Client: The target is an EthD domain-containing protein from Actinomycetes. Its site mixes greasy side chains with charged and hydrogen-bonding groups, so a binder must cover the former without stranding the latter away from water.

Target sequence: MIKIVSLMSRRPGLTMDEFIAYYEEKHVPLVSRLLPFYSDYRRNFAVEGTEHRTGHMAPGRATERLFDVMTELTYESEEMYRKTVDALAGKEIGRIIAEDEARFLDRSSIRTYIVNERR

Starting nanobody: EVQLVESGGGLVQPGGSLTLSCAASGFTFRGIDMAWYRQAPGKKRELVAGVGEDGRTEYMDSVKGRFTISRDNAKNSVYLQMNSLRAEDTAVYYCAAELGSAYIPRLRYWGQGTLVTVSS

Folding the sequences together gives this model.
């Protein structure tokens, strides 16, 4: 099982509502059609105004939010993940996905990791 | 399969010029940052110049004003114009591509390298 986590910010000029609407109504269907290899696909949108201090936080540090969404993708196998990598490396699907990302994401903000999930 | 093929290396005298080329295949240039690295014998590989998908460039301090990186997205190619070459510029020069998106981590691909020798 392969799990991917992506931290991303919305394109400048979009409200959070516009961002969520595009992601869910346009981008998700596109991904489901072109990159259907995942077994689970979760979008976790950051909620504003949720600040909590603990004794561990440095005083005076800005609470600037680092992302607007944390997206999780799970693949049953390395083979299924490889199919996604190969499709994105291709000229057609890679272009379509990159162009769609640019419509709602700040692509320079994207940070994507393979993670080892513990429970 | 992503492939990067460098060309343009050779022997040149101090003060001379060379243009390095890197032809990329197996992917679209959309979403790809390109760079030139170099490695002298016994040294670690170091970034020389980079150019982002949006055309933004960066240079190591020692080459600013002498080297220019450029990209031609229609030809899937990146270039390094090297002017006012010095002996310390002698190295194997590598083209690099960083592929990444919301769906894959950034992967770095390397070319085979092209040797630049600056010697009297």
């Amino acid at each position: 099982m392969i799990k991917i986590v992506s931290l991303m910010s919305r394109r400048p000029g979009l409200t959070m509502d516009e961002f969520i609407a595009y992601y869910e109504e346009k981008h998700v269907p596109l991904v489901s059609r072109l990159l259907p290899f995942y077994s689970d696909y979760r979008r976790n949108f950051a909620v504003e105004g949720t600040e909590h201090r603990t004794g561990h936080m440095a005083p005076g540090r800005a609470t600037e939010r680092l992302f607007d969404v944390m997206t999780e993708l799970t693949y049953e196998s390395e083979e299924m993940y490889r199919k996604t990598v190969d499709a994105l490396a291709g000229k057609e699907i890679g272009r379509i996905i990159a162009e769609d990302e640019a419509r709602f994401l700040d692509r320079s903000s994207i940070r994507t990791y393979i993670v080892n999930e513990r429970r | 399969e992503v492939q990067l093929v460098e060309s343009g290396g050779g022997l040149v005298q101090p003060g001379g010029s060379l243009t390095l080329s890197c032809a990329a295949s197996g992917f679209t240039f959309r979403g790809i940052d390109m760079a030139w690295y170099r490695q002298a014998p016994g040294k670690k590989r170091e970034l020389v110049a980079g150019v982002g998908e949006d055309g933004r460039t960066e240079y190591m301090d020692s080459v600013k004003g002498r080297f220019t990186i450029s990209r031609d997205n229609a030809k899937n190619s990146v270039y390094l114009q090297m002017n006012s070459l010095r002996a310390e510029d002698t190295a194997v020069y590598y083209c690099a591509a960083e592929l990444g998106s919301a769906y894959i981590p950034r992967l770095r691909y390397w070319g085979q390298g092209t040797l630049v020798t600056v010697s009297s």

Consultant: Numbering runs sequentially along each chain, and substitutions are always in the binder. All structures and binding effects here are computed rather than measured, and may be mistaken.

Client: Leu99 in CDR3 has no steady contact with the target. Is the L99F variant a stronger binder?

Consultant: No, it is predicted to bind about as well. Phenylalanine finds no lasting partner either. The starting design remains our template, the best so far, on which each step builds.

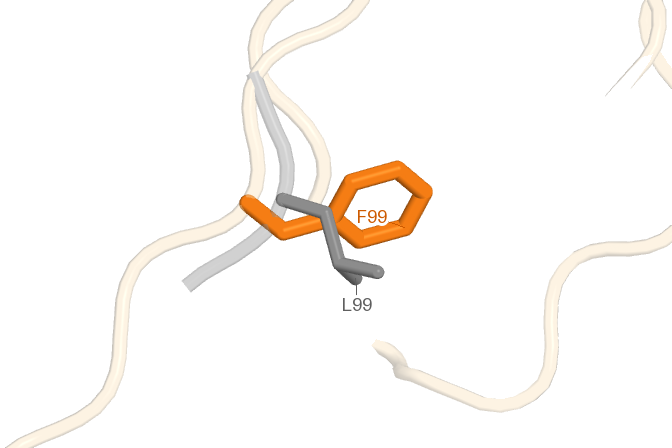
L99F, with the old binder overlaid on the new pose, the old side chain gray and the new orange; target residues, otherwise blue, are too distant to draw. Each close-up shows one of several predicted models, with close polar atoms joined by dashes; some don't hold up in repeat predictions, and the text doesn't count them.

Client: In CDR3, Ser101 makes a backbone hydrogen bond to target Thr112. Tyr103 hydrogen-bonds to target His27 and Tyr41 in a pocket lined by Val31, Leu35, Leu73, Leu88 and Ile97. Do S101P and Y103A make the binder stickier?

Consultant: No, less sticky in the prediction, and no reliable pose emerges. An emptied pocket or a proline-constrained backbone could be responsible.

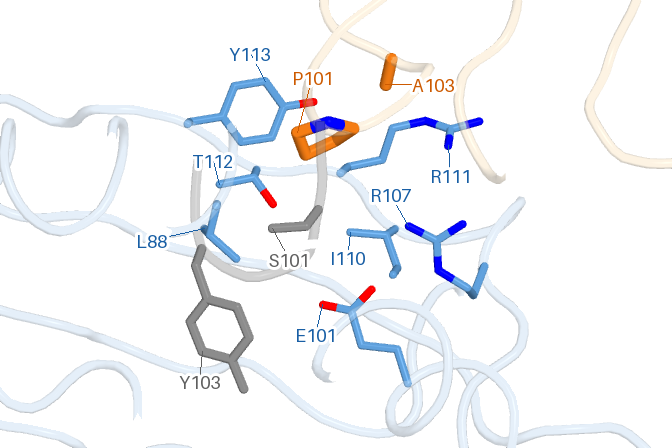
S101P and Y103A overlaid on the earlier pose, near target Leu88, Glu101 and Thr112.

Client: Beside that pocket-filling tyrosine, Ile104 rests against target Tyr81, Val85 and Leu88. How's binding affected by Y103T with I104N?

Consultant: Negatively, as modelled, again without a trustworthy pose. Small polar side chains probably suit these greasy surfaces poorly.

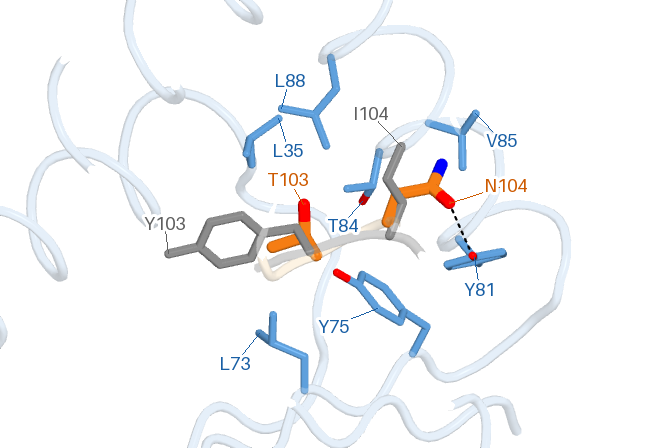
Y103T and I104N near target Leu73, Tyr81, Val85 and Leu88.

Client: Ala102 in CDR3 touches target Met8 and makes backbone hydrogen bonds to Ser6 and Glu101. Does A102S give the target a stronger partner?

Consultant: No, an equivalent one is predicted. Serine keeps those contacts and adds a hydrogen bond to Glu101, perhaps only repaying the cost of shedding water.

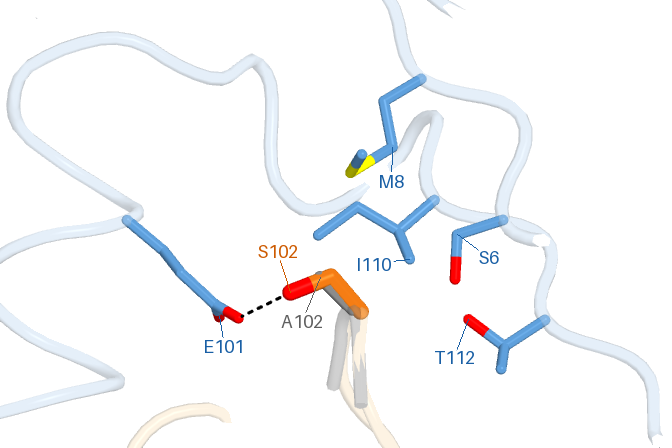
A102S near target Ser6, Met8 and Glu101.

Client: Consider S101N with P105R. Ser101 bonds to target Thr112, while CDR3's Pro105 lies on that strand's Thr112, Tyr113 and Ile114. Does the pair raise, lower or preserve binding?

Consultant: It preserves predicted binding, so the template stays. Asn101 keeps the backbone bond, and Arg105 trades the strand packing for a backbone bond to target Tyr81. Tyr103 and Ile104 gain contacts with target Tyr75 and Thr84, respectively, which may compensate.

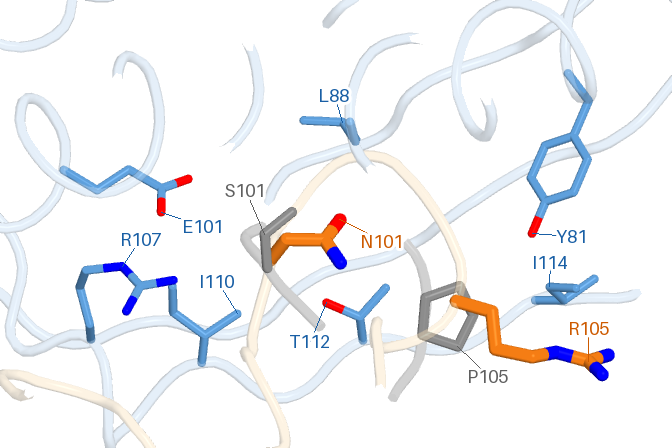
S101N and P105R near target Tyr81, Thr112 and Ile114.

Client: Gly31 in CDR1 only grazes target Arg107, and Tyr103 bonds to target His27 and Tyr41. Is the variant with G31F and Y103F a stronger binder?

Consultant: Yes, far stronger by prediction, and it becomes the template. Phe31 covers target Ala98, Glu99 and Arg107, with a backbone bond to that arginine, against which the binder's Glu53 now also rests. Phe103 loses the hydroxyl's bonds but keeps the greasy contacts. New buried surface at position 31 plausibly helps, though neither substitution is isolated.

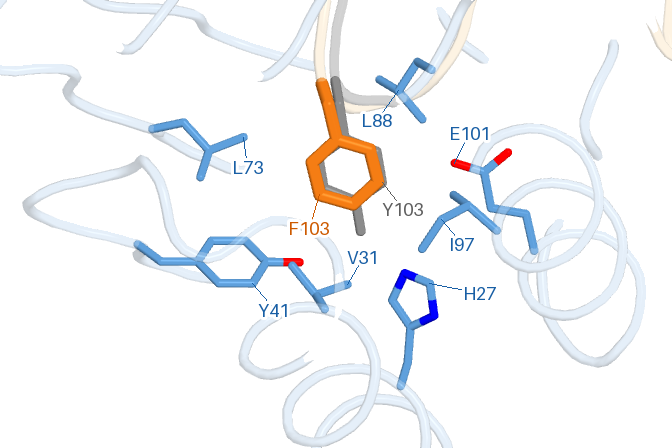
Y103F among target His27, Val31, Tyr41 and Leu73.

Client: Phe31 now covers that patch, and Pro105 touches target Tyr81 as well as the strand. Do F31D and P105A make the binder stickier?

Consultant: No, it is modelled as far less sticky. Asp31 forms a salt bridge with target Arg107, but Glu53 in CDR2 loses its own. Ala105 retains Tyr81 and Ile114 as partners. Lost packing at both positions may outweigh the contacts gained elsewhere.

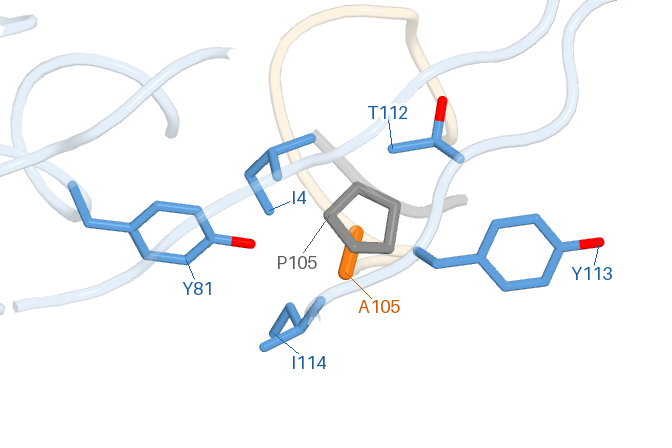
P105A near target Tyr81, Thr112, Tyr113 and Ile114.

Client: How's binding affected by F31D with A102S, replacing the ring on target Ala98 and Glu99 and the alanine on target Met8?

Consultant: Very negatively, the prediction says. Asp31 again pairs with target Arg107, and Ser102 bonds to target Glu101. Since A102S is neutral on the earlier template, F31D is the likelier cause: a salt bridge seems a poor exchange for the ring's packing.

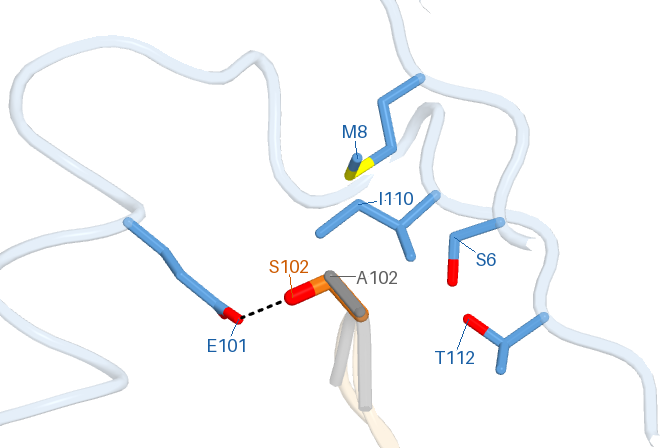
A102S beside target Ser6, Met8 and Glu101.

Client: Thr28 in CDR1 leans on target Arg95. Does T28A give the target a stronger partner than the template?

Consultant: Yes, a stronger one is predicted, and we carry it forward. Ala28 still touches Arg95. Leu99 and Ile104 gain contact with target Leu88 and Thr84, respectively, while Pro105 leaves target Thr112 and Tyr113. These shifts don't clearly explain the gain.

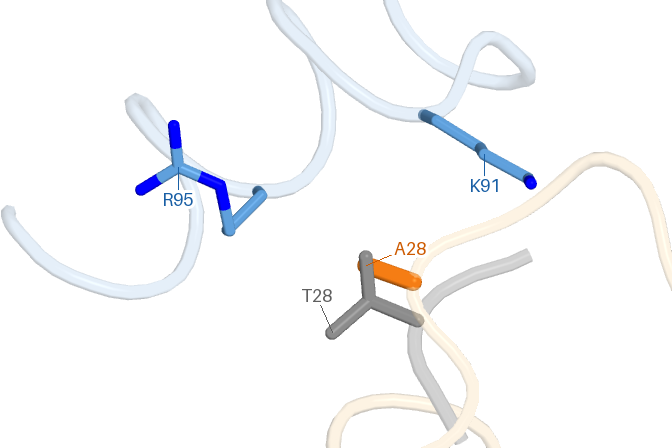
T28A near target Lys91 and Arg95.

Client: Consider L99Y with S101A. Leu99 now sits against target Leu88 and Ala89, and Ser101 bonds to target Thr112. Is binding raised, lowered or preserved?

Consultant: Predicted binding is lowered sharply. Ala101 keeps the backbone bond, but Tyr99 merely brushes target Gly94. Phe103 loses a backbone bond to target Tyr75, and Ile104 leaves target Thr84 and Leu88. The bulkier tyrosine may unsettle the loop, though Ala101 could contribute.

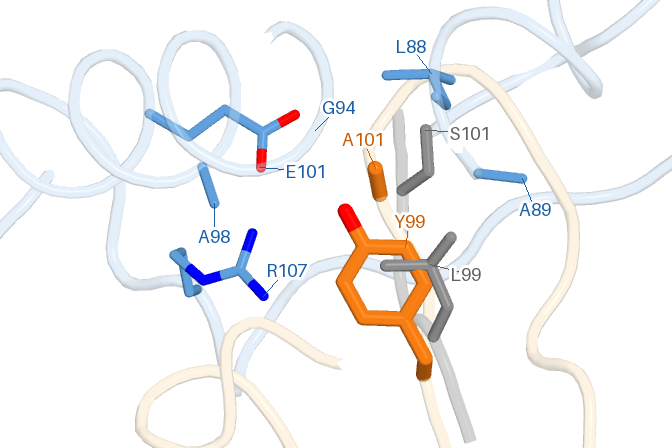
L99Y and S101A near target Leu88, Ala89, Gly94 and Glu101.

Client: Gly100 in CDR3 hardly reaches target Arg107, and Phe103 occupies the greasy pocket. Is the variant with G100N and F103L a stronger binder?

Consultant: Yes, stronger as computed, making it the template. Asn100 hydrogen-bonds to Arg107 through both backbone and side chain. Leu103 touches target Val31, Leu73 and Leu88 and keeps the Tyr75 bond, while giving up Leu35 and Ile97. The asparagine may anchor the loop while leucine fills enough of the pocket, but their shares are unknown.

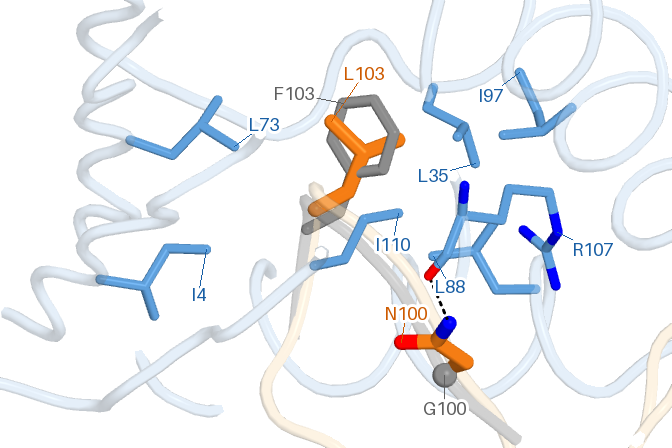
G100N and F103L near target Leu73, Leu88 and Arg107.

Client: Phe27 in CDR1 skims target Ala89 and Lys91, and Tyr109 in CDR3 skims target Val85 and Ala89. Do F27Y and Y109F make the binder stickier?

Consultant: Yes, stickier by prediction, so both join the template. Tyr27 settles on target Ala89 and Gly94 and hydrogen-bonds to the glycine's backbone, while Phe109 stays peripheral. The binder's Arg30 gains a salt bridge with target Glu99, and Asn100 and Ala102 reach target Ile110. The new hydroxyl plausibly steadies CDR1.

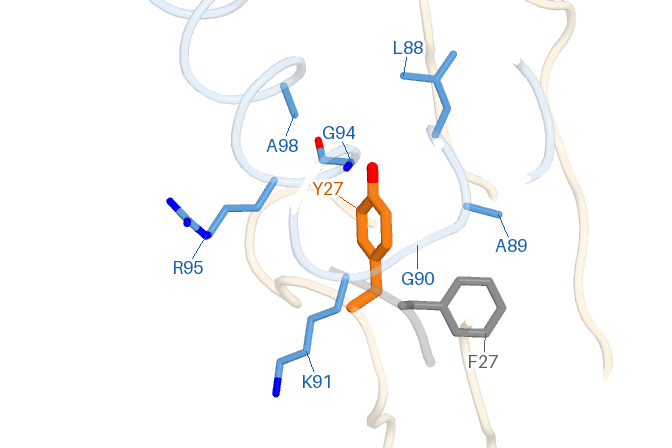
F27Y near target Ala89, Lys91 and Gly94.

Client: Leu99 touches target Ala89, and Leu107, also in CDR3, touches target Val85 and Ala89. How's binding affected by L99K with L107V?

Consultant: Negatively, in the prediction. Lys99 makes only glancing contact, Val107 makes nothing steady, and Leu103 loses its bond to target Tyr75. This nonpolar helix face probably suits leucines better than a charged or shorter side chain.

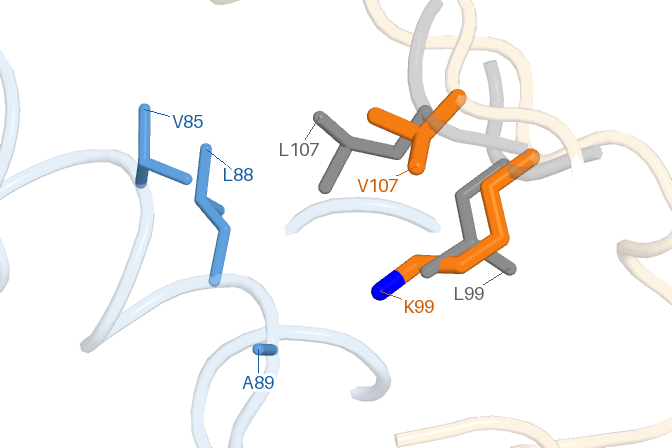
L99K and L107V near target Val85, Leu88 and Ala89.

Client: Phe31 lies on target Ala98 and Glu99, and Leu103 on target Val31, Leu73 and Leu88. Do F31E and L103D give the target a stronger partner?

Consultant: No, a far weaker one is expected. Glu31 sits near target Glu99, which loses its salt bridge to the binder's Arg30. Asp103 sheds most of the pocket packing and approaches target Glu101. Repulsion between acids and the cost of burying charge are likely reasons.

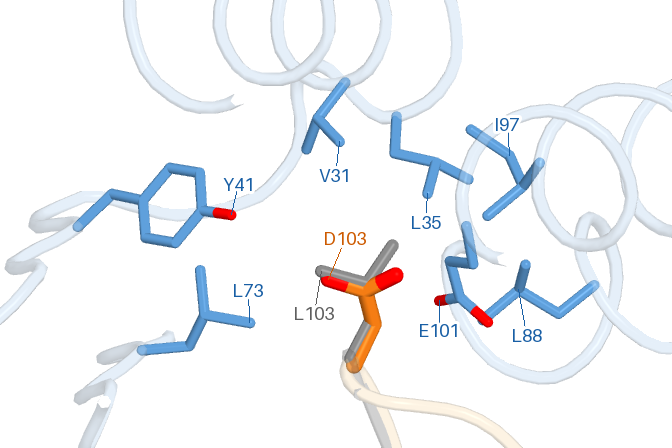
L103D among target Val31, Leu73, Leu88 and Glu101.

Client: Consider Y27F with N100R. Tyr27 bonds to target Gly94, while Asn100 bonds to target Arg107 and touches Ile110. Does the pair raise, lower or preserve binding?

Consultant: It lowers computed binding. Phe27 loses the Gly94 bond. Arg100 still bonds to Arg107's backbone, but brings positive charge close to target Arg107 and Arg111. Either change could hurt.

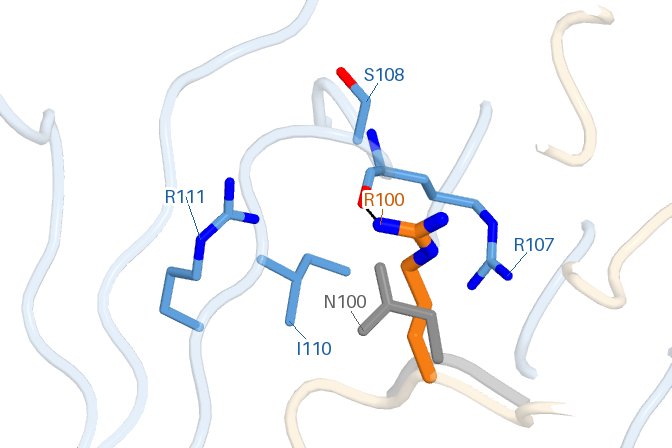
N100R near target Arg107, Ile110 and Arg111.

Client: Is the variant with Y27F alone, replacing the tyrosine on target Ala89 and Gly94, a stronger binder?

Consultant: No, it is predicted to be weaker. Phe27 only brushes target Ala89 and Lys91, and Asn100 slips off target Ile110. As only the hydroxyl is removed, its bond to Gly94 probably holds the ring in place.

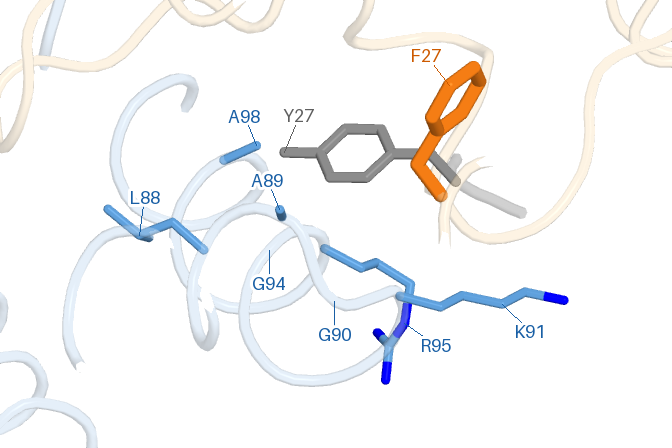
Y27F near target Ala89, Lys91 and Gly94.

Client: Which design ranks highest overall?

Consultant: The template carrying F27Y, T28A, G31F, G100N, Y103L and Y109F. It has a confidently modelled interface and is predicted to bind far better than the start.

Its sequence: EVQLVESGGGLVQPGGSLTLSCAASGYAFRFIDMAWYRQAPGKKRELVAGVGEDGRTEYMDSVKGRFTISRDNAKNSVYLQMNSLRAEDTAVYYCAAELNSALIPRLRFWGQGTLVTVSS

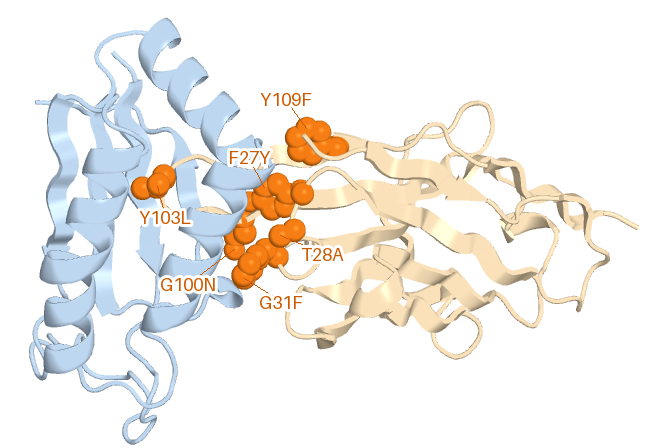
The whole final complex, with the target pale blue, the binder pale orange and side chains that differ from the start as orange spheres.

Client: What does this target want from a binder?

Consultant: The predictions favor a hydrophobic CDR3, with leucine or phenylalanine at 103 in the pocket, and Ile104, Leu99 and Leu107 along the target helix from Tyr81 to Ala89. Positions 101 and 102 supply backbone bonds and tolerate some small polar alternatives, while a neutral Asn100 suits target Arg107.

In CDR1, they favor tyrosine at 27 for its bond to target Gly94, alanine at 28 and phenylalanine at 31. The binder's Arg30 and Glu53 add salt bridges to target Glu99 and Arg107.

They disfavor acids at 31, small or charged residues at 103, and losing the hydroxyl at 27. Variants with tyrosine or lysine at 99, arginine at 100, proline at 101, asparagine at 104 or valine at 107 also rank lower. Apart from the one at 27, these warnings rest on paired substitutions, so individual blame remains an inference.